The target was guanylate cyclase from Polaromonas.

Target sequence: MALQEHQQELDQQLAQFHRAFECGGLHGALHYLNARTSFRYTAIYRLDGQMMRNIFLYDRQGENPTSLSEVPLGDSFCQFVLRDNGFNTANSANDVRLLGNPYQGVLNSYYGLPLSRKAGTIYGTFCHFDVLPMEIPDSEIALLEAVSPMLMDQLD

Starting nanobody, numbered sequentially along the chain: QVQLQESGGGLVQAGDSLRLSCTTSGSISDFRGMGWFRQAPGEEREFGASISGGGSTNYADSVKGRFTISRDNAKNTVYLQMNSLKAEDTAVYYCAAVSPPRRGSPSDLVYWGQGTQVTVSS

Folding the sequences together gives this model.
């Protein structure tokens, strides 16, 4: 059945994620998750007051630009992730929700989900993003939701 | 409830200018941003231009240098000045506005106008 095949795929992906995490820690985990996609960047940001501070950045091009190291919450897409329990735009330039945001048309694709501490308070965000437009499949979102608590084991 | 009303569309010749207006029933200062999108027949709606609450402007590459977005806070109106119009600019032009979420709502409030037709003949 189609549901059984999707569950078997998710179970395989979780096992691969666990191996990547065991072998390389958080960097191994982010590399695995990024490699499954075409997004240039995969990152974790911590919420520090009114700032989002980059804790980890995987840049598949290896440039690791310092301009991504911190950003005010109110200028970032993270504000929508934290407010709405996730945020997804495949083409920010055309996304009416982003009218007035300084990163509209600069980060043209973005998917983020919130990261919460065990106590239930917000830690920050996990995100995939790129300057090019692109979509993220629902199956990938399901994987990210499944692994997000495991990412928190290394952050909290 | 906020309403947006576009005006100023019509039929013009290539090379002509038009100015579109979008008047809002709410205070324009309450929006995080306002802008113009357009939709040609058979195409997806695409971004044209935007202006933030702080006055920063942004333009699609296809209109940059020819279109200018501006606003008049006293009149609660946003304008799109369209110069050097081309046949490719033929579309329905929609005004849009985004406000921060109200208390008790997790999502931004998005408002759309009804659209105004701009037709550029060659």
């Amino acid at each position: 059945m189609a549901l059984q095949e999707h569950q078997q795929e998710l179970d395989q992906q979780l096992a691969q994620f666990h191996r990547a995490f065991e072998c390389g820690g958080l960097h191994g985990a982010l590399h695995y998750l990024n490699a499954r996609t075409s997004f240039r960047y995969t990152a974790i940001y911590r919420l520090d007051g009114q700032m989002m501070r980059n804790i980890f950045l995987y840049d598949r091009q290896g440039e690791n630009p310092t301009s991504l190291s911190e950003v005010p919450l109110g200028d970032s897409f993270c504000q929508f992730v934290l407010r709405d329990n996730g945020f997804n735009t495949a083409n920010s330039a055309n996304d009416v929700r982003l009218l007035g945001n300084p990163y509209q048309g600069v980060l043209n694709s973005y998917y983020g989900l919130p990261l919460s501490r065990k106590a239930g308070t917000i830690y920050g965000t996990f995100c995939h993003f790129d300057v090019l437009p692109m979509e993220i499949p629902d199956s990938e979102i399901a994987l990210l939701e499944a692994v997000s608590p495991m990412l928190m084991d290394q952050l909290d | 409830q906020v309403q947006l009303q576009e005006s100023g569309g019509g039929l013009v010749q290539a090379g002509d200018s038009l100015r579109l207006s979008c008047t809002t029933s709410g205070s324009i200062s309450d929006f995080r941003g306002m802008g113009w999108f357009r939709q040609a027949p058979g195409e997806e709606r695409e971004f044209g231009a935007s202006i933030s609450g702080g006055g920063s402007t942004n333009y699609a590459d296809s209109v940059k240098g020819r279109f200018t977005i501006s606003r008049d806070n006293a009149k609660n109106t946003v304008y799109l000045q369209m110069n050097s119009l081309k046949a490719e600019d033929t579309a329905v032009y929609y005004c849009a506005a985004v406000s921060p979420p109200r208390r008790g709502s997790p999502s931004d409030l998005v408002y759309w106008g009804q659209g105004t037709q701009v037709t550029v003949s060659s």

All structures and effects described here came from computation, and none was measured in an experiment.

## Mutant 1: S50T

The binder's S50, in CDR2, only grazed target L99 and Q104. With S50T in place, the binder was predicted to underperform the starting design, which remained the current lead. Threonine rested against L99, but that added contact did not explain the decline.

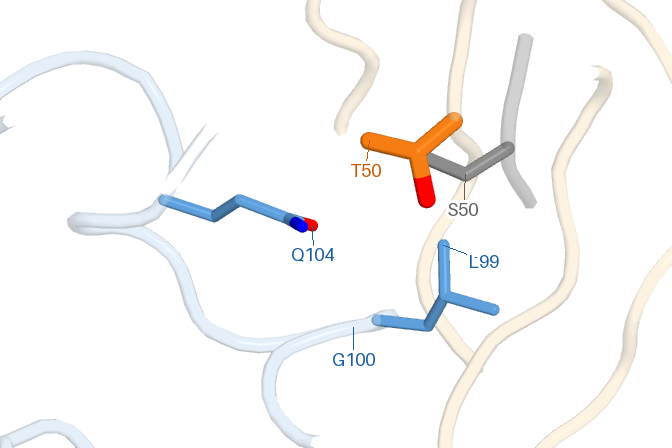
S50T near target L99, G100 and Q104, with the old side chain in gray, the new one in orange and target residues in blue. In every panel, a dashed line is a polar contact in that particular model; the discussion ignores those that don't recur across predictions.

## Mutant 2: S50D

S50D replaced the same lightly engaged serine. The computed verdict was strongly detrimental. No reliable pose emerged, possibly because a carboxylate is costly to bury beside the target's hydrophobic L99.

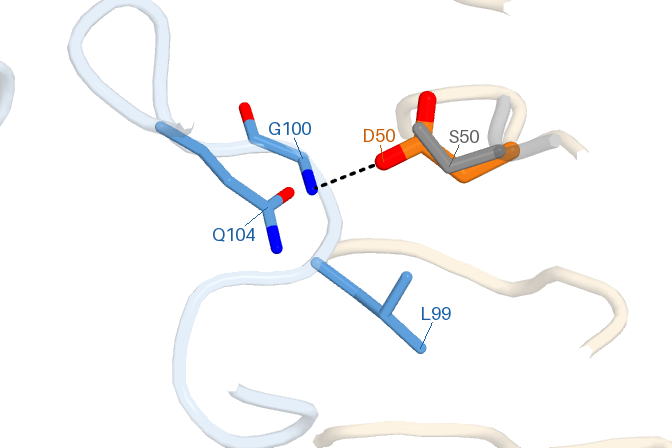
S50D beside target L99, G100 and Q104.

## Mutant 3: R32S/G33K/G35N/S107T

In CDR1, R32 lay against target F80, sat near the like-charged R83 and hydrogen-bonded to the R97 and L99 backbones. G33 brushed target L99 and G100, G35 brushed L99, and S107 in CDR3 had no steady partner. Together, the substitutions greatly weakened the predicted interaction. The complex could not be modelled with confidence, and no single change could be blamed.

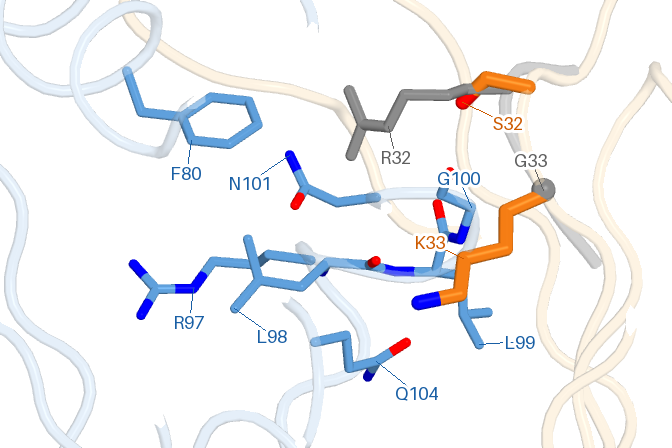
R32S and G33K laid onto the earlier pose, near target F80, R97, L99 and G100.

## Mutant 4: G35L

G35L alone replaced a CDR1 glycine that just reached target L99. If tested, this mutant would be expected to come out far behind the current lead. It gave no dependable pose, suggesting that there was too little room for leucine here.

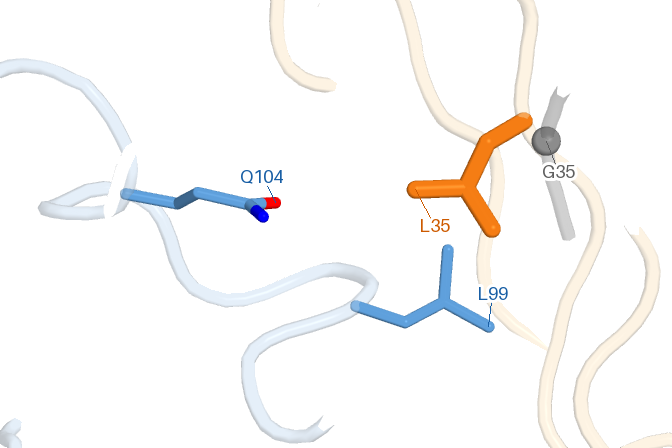
G35L with target L99 and Q104.

## Mutant 5: D108P

D108, in CDR3, formed a salt bridge with target R83. Bearing D108P, the binder was predicted to bind less strongly. Proline still leaned on R83 but had no charge or hydrogen-bonding side chain to offer, which probably accounted for the loss.

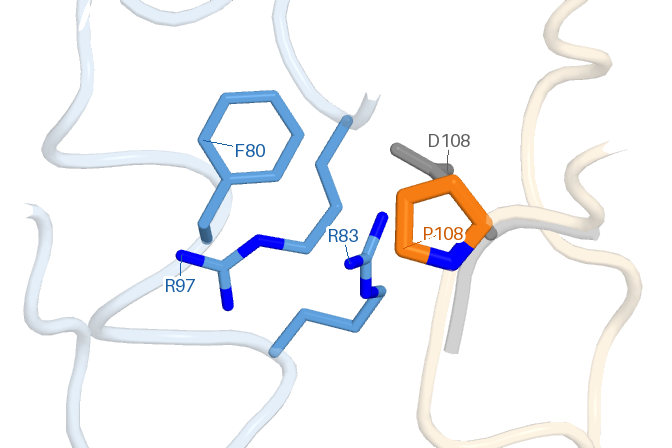
D108P among target F80, R83 and R97.

## Mutant 6: S52W/V98K/P101S/P106L

S52 in CDR2 contacted target G100. In CDR3, V98 sat against target V96 and L99, P101 skimmed R83, and P106 skimmed R83 and D84. Predicted binding by this mutant trailed the current lead badly, and its placement was uncertain. Putting lysine against a hydrophobic patch was one plausible cause, but the substitutions were not separated.

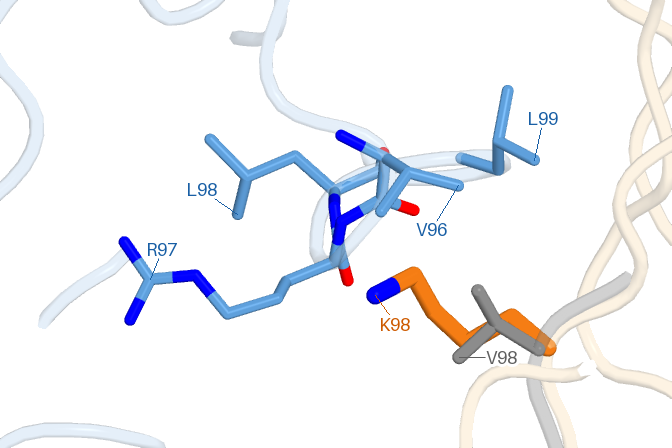
V98K laid onto the earlier pose, next to target V96, R97, L98 and L99.

## Mutant 7: G33N

G33 of CDR1 made only glancing contact with target L99 and G100. With G33N in place, the modelled binder fell well short of the current lead. No trustworthy pose was found, perhaps because the amide was too bulky so close to the target loop.

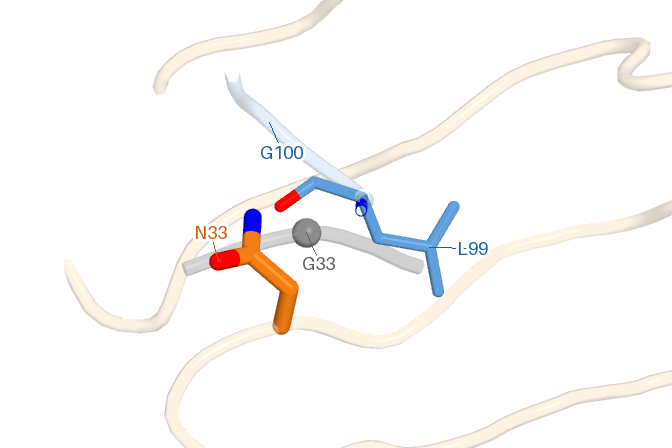
G33N facing target L99 and G100.

## Mutant 8: G33S

G33S changed the same glycine beside target L99 and G100. The computed verdict was beneficial, and this mutant became the current lead. Serine touched L99 and hydrogen-bonded to its backbone, suggesting that a small polar group suited the space.

Elsewhere, framework E44 gained a hydrogen bond to target N94. Framework F47 traded its backbone bond with N94 for one with A93 and reached L99, while S52 lost contact with G100.

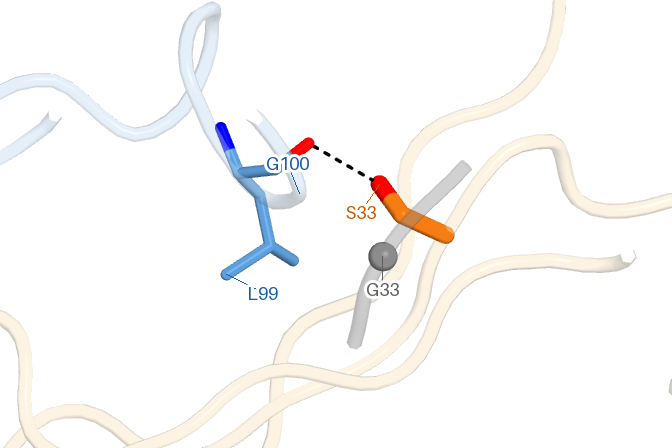
G33S facing target L99 and G100.

## Mutant 9: R32S/M34F/S50T/V110P

In the current lead, R32 hydrogen-bonded to the backbone of target R97, and M34 grazed L99. S50 touched L99 and bonded to the G100 backbone, while V110 in CDR3 rested on V96. This combination sharply weakened the predicted interaction and left no credible pose. S50T had been unfavorable alone, but its share here was unknown.

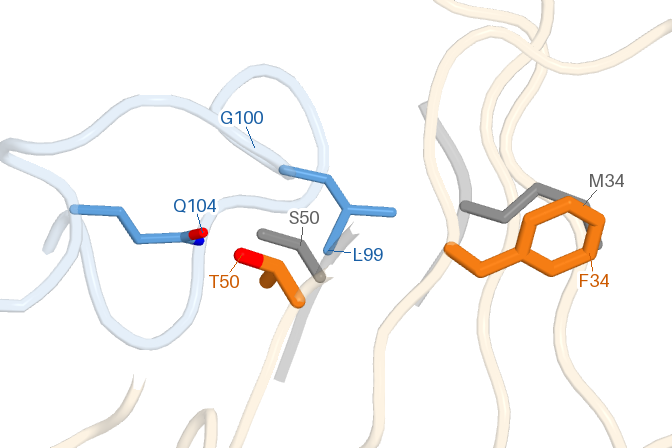
S50T and M34F near target L99, G100 and Q104.

## Mutant 10: S33V

The binder's S33 touched target L99 and hydrogen-bonded to its backbone. In a test, S33V would be expected to finish far behind the current lead. Valine kept the contact but not the bond, R32 lost its bond to target R97, and F47 came away from A93. A branched side chain with no hydroxyl apparently fitted poorly.

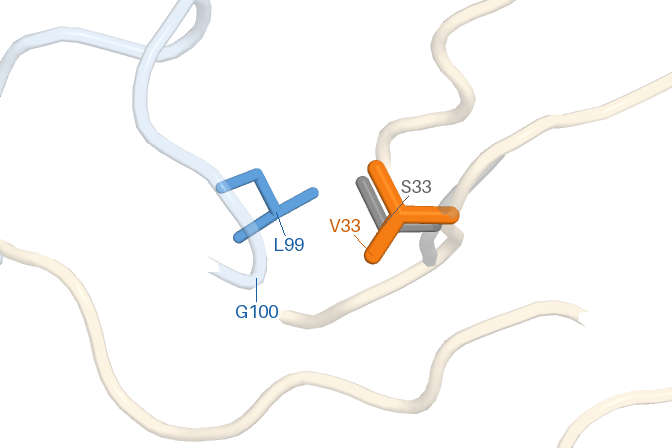
S33V beside target L99 and G100.

## Mutant 11: R32K/S33G/S50R/S107G

Binder residues R32, S33 and S50 hydrogen-bonded to the backbones of target R97, L99 and G100, respectively. S33 and S50 also touched L99, while S107 had no stable contact. Bearing these substitutions, the binder was predicted to bind more strongly, and it became the current lead.

The pose shifted. K32 bonded to the backbone of target G74 and lay against G100, while R50 bonded to the A93 backbone and ran along L99 and Q104. G33 again only brushed L99 and G100, and G107 brushed Q79 and R83.

In CDR3, P106 settled against target R83, and D108 gained a backbone hydrogen bond to Q79. In the framework, F47 gave up its A93 contacts for N94, and E44 lost its bond to N94. The long basic side chains may have anchored the new pose, but no substitution could be credited individually.

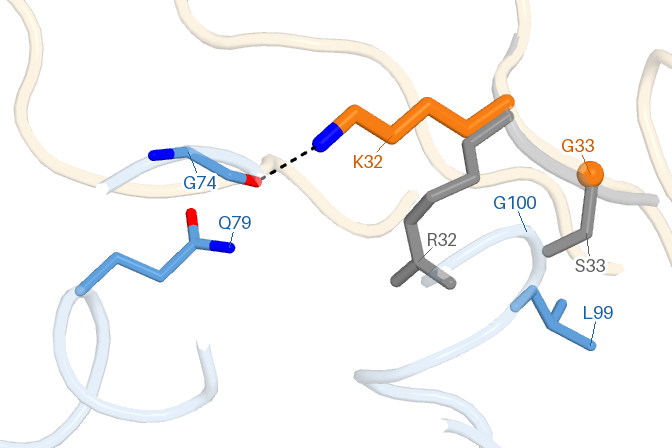
R32K and S33G near target G74, Q79, L99 and G100, with the old binder laid onto the new pose.

## Mutant 12: G107Y

G107 in CDR3 lightly touched target Q79 and R83. Predicted binding by the G107Y mutant trailed the current lead. Tyrosine lay against both residues, but P106 lost contact with target R83 and V110 with R97. The ring seemed to gain its contacts at the expense of the surrounding loop.

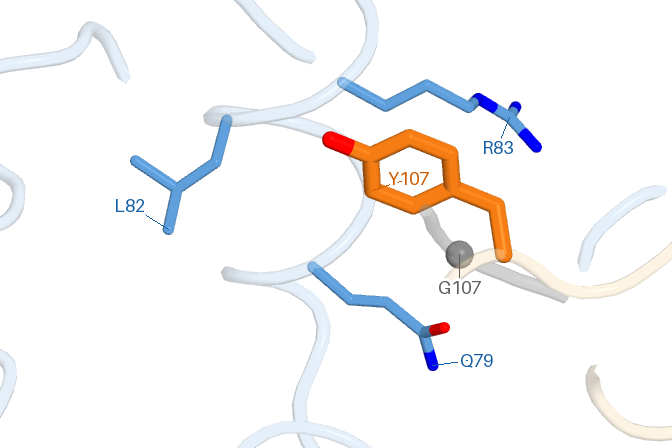
G107Y against target Q79, L82 and R83.

## Mutant 13: G107E

G107E replaced the same glycine at the edge of target Q79 and R83. With it in place, the binder was predicted to underperform the current lead by a wide margin. Glutamate ended up near target D84, where repulsion was likely. R50 gained a bond to the Q104 backbone, but K32 lost G74 and G100, and D108 lost its backbone bond to Q79.

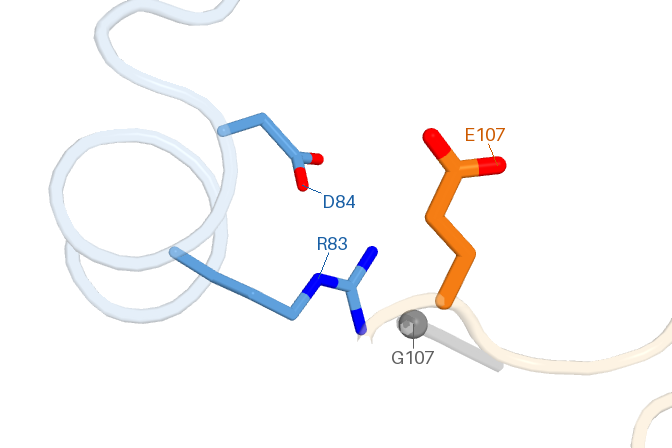
G107E near target R83 and D84, with the old binder laid onto the new pose.

## Mutant 14: K32R/R50Y/V98I/P106I

The binder's K32 engaged target G74 and G100, and R50 engaged A93, L99 and Q104. V98 rested on L99, and P106 on R83. The computed verdict on changing them together was heavily detrimental. Without a reliable pose the cause stayed open, although two side chains that bonded to the target backbone had been replaced at once.

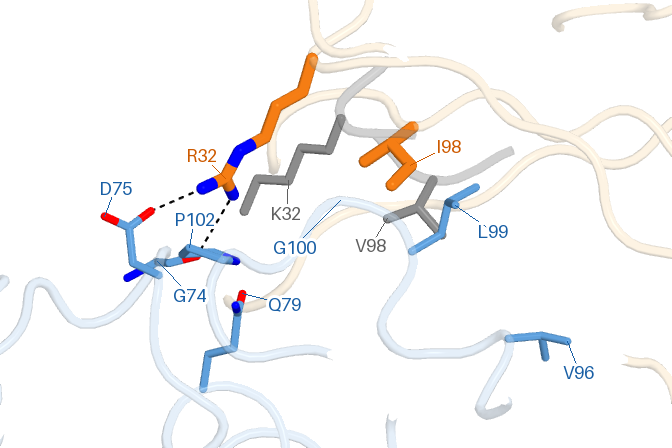
K32R and V98I near target G74, Q79, V96, L99 and G100.

## Mutant 15: D108E

D108 now made backbone hydrogen bonds with target Q79 and R83, bonded to Q79 through its side chain, and nestled against Q79 and F80. D108E severely weakened the predicted interaction. Glutamate kept only the F80 contact. F47 regained target A93, but K32 lost its G74 bond and P106 left R83. Since the charge was unchanged, the extra methylene probably spoiled the hydrogen-bond geometry.

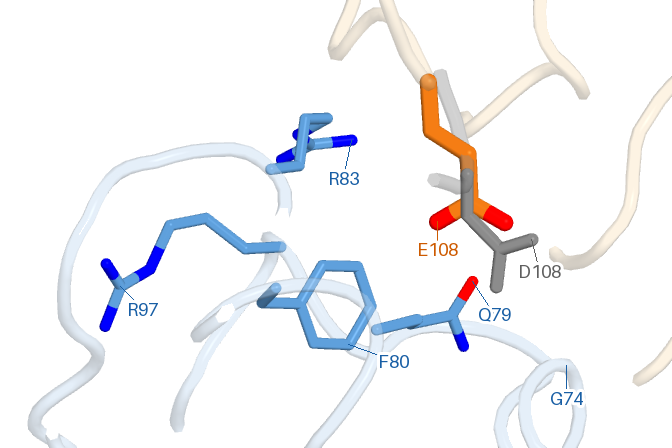
D108E among target G74, Q79, F80, R83 and R97.

## Mutant 16: P106L

P106 in CDR3 rested against target R83. If tested, P106L would be expected to come out ahead, so it became the current lead. Leucine reached target L73, Q79, L82 and R83, and neighboring G107 gained a backbone hydrogen bond to R83. It probably covered a hydrophobic patch on the helical surface that proline could not reach. The same substitution had been in mutant 6, but with other changes and on a different parent.

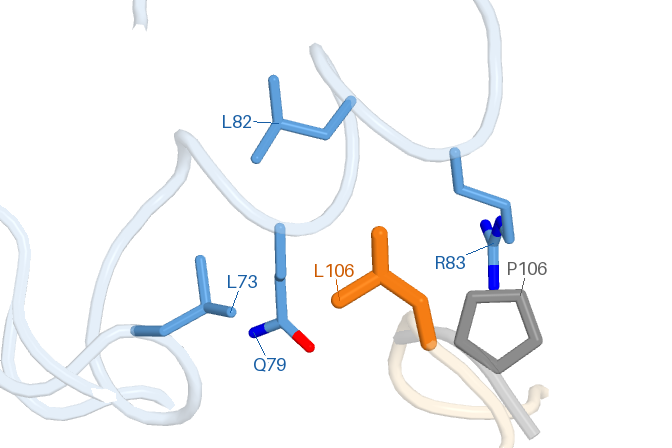
P106L against target L73, Q79, L82 and R83.

## Mutant 17: G33E

G33 in CDR1 still only skimmed target L99 and G100. Bearing G33E, the binder was predicted to bind far less strongly. It adopted a different pose, with glutamate hydrogen-bonded to target Q61 and near the like-charged D130. The original site presumably could not accommodate a long, charged side chain.

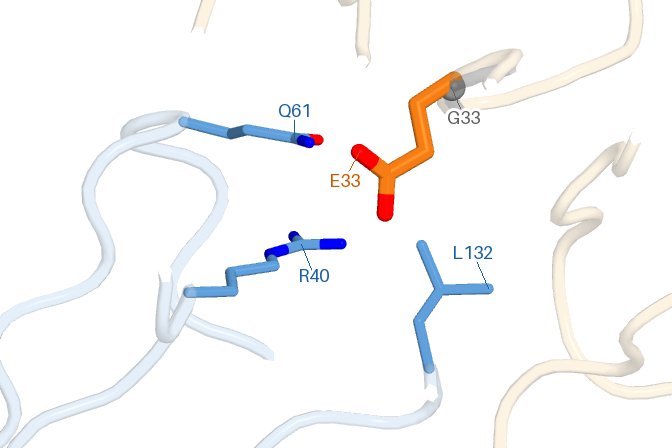
G33E near target R40, Q61 and L132, with the old binder laid onto the new pose.

## Mutant 18: G107E

G107E was tried on the lead containing L106, where G107 made a backbone hydrogen bond to target R83. Predicted binding trailed the current lead by a long way. Glutamate again approached target D84, pointing to the same repulsion. K32 lost G74 and G100, and L106 lost L73. New contacts from F47 to A93, R50 to the Q104 backbone and the L106 backbone to R83 did not compensate.

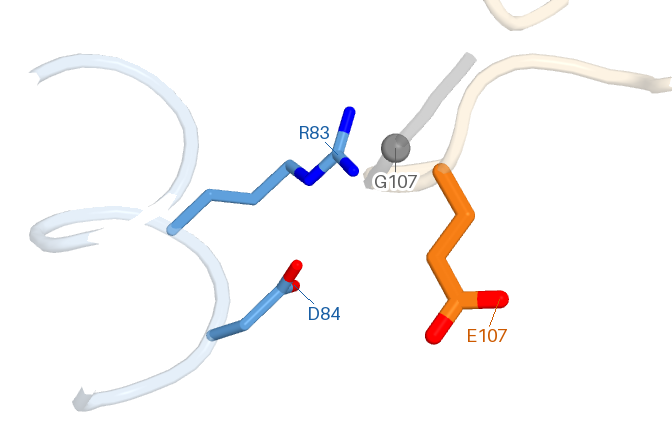
G107E beside target R83 and D84, with the old binder laid onto the new pose.

## What the predictions favored

The best design was mutant 16, carrying R32K/S50R/P106L/S107G relative to the start. It was predicted to bind far better than the starting nanobody, with a confidently modelled interface.

Final sequence: QVQLQESGGGLVQAGDSLRLSCTTSGSISDFKGMGWFRQAPGEEREFGARISGGGSTNYADSVKGRFTISRDNAKNTVYLQMNSLKAEDTAVYYCAAVSPPRRGSLGDLVYWGQGTQVTVSS

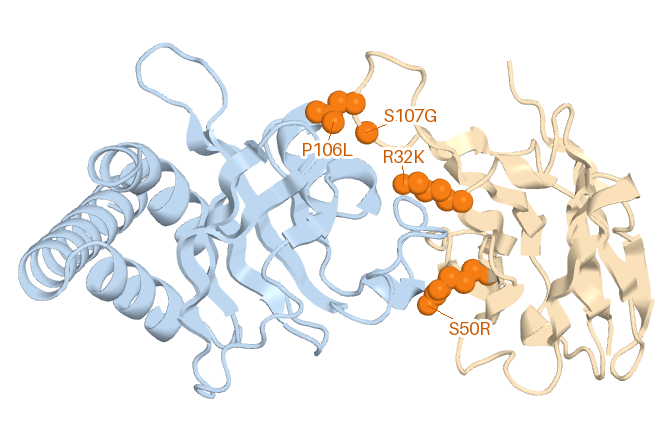
The final complex, with the target in pale blue, the binder in pale orange and side chains that differ from the start as orange spheres.

On the target's helical surface from L73 to R83, the predictions favored a CDR3 with hydrophobic leucine at 106, glycine at 107 and a short, hydrogen-bonding aspartate at 108. The target loop bearing V96 and L99 was covered by the binder's hydrophobic F37, V98, V110 and W112, with F47 against nearby N94. The long, basic K32 and R50 reached the backbones of target G74 and A93, though their benefit was seen only in combination.

The predictions favored keeping binder position 33 as small as glycine or serine, and leaving glycine at 35. They argued against threonine or aspartate at 50, proline or glutamate at 108, and a bulky ring at 107 or an acidic side chain there, next to target D84.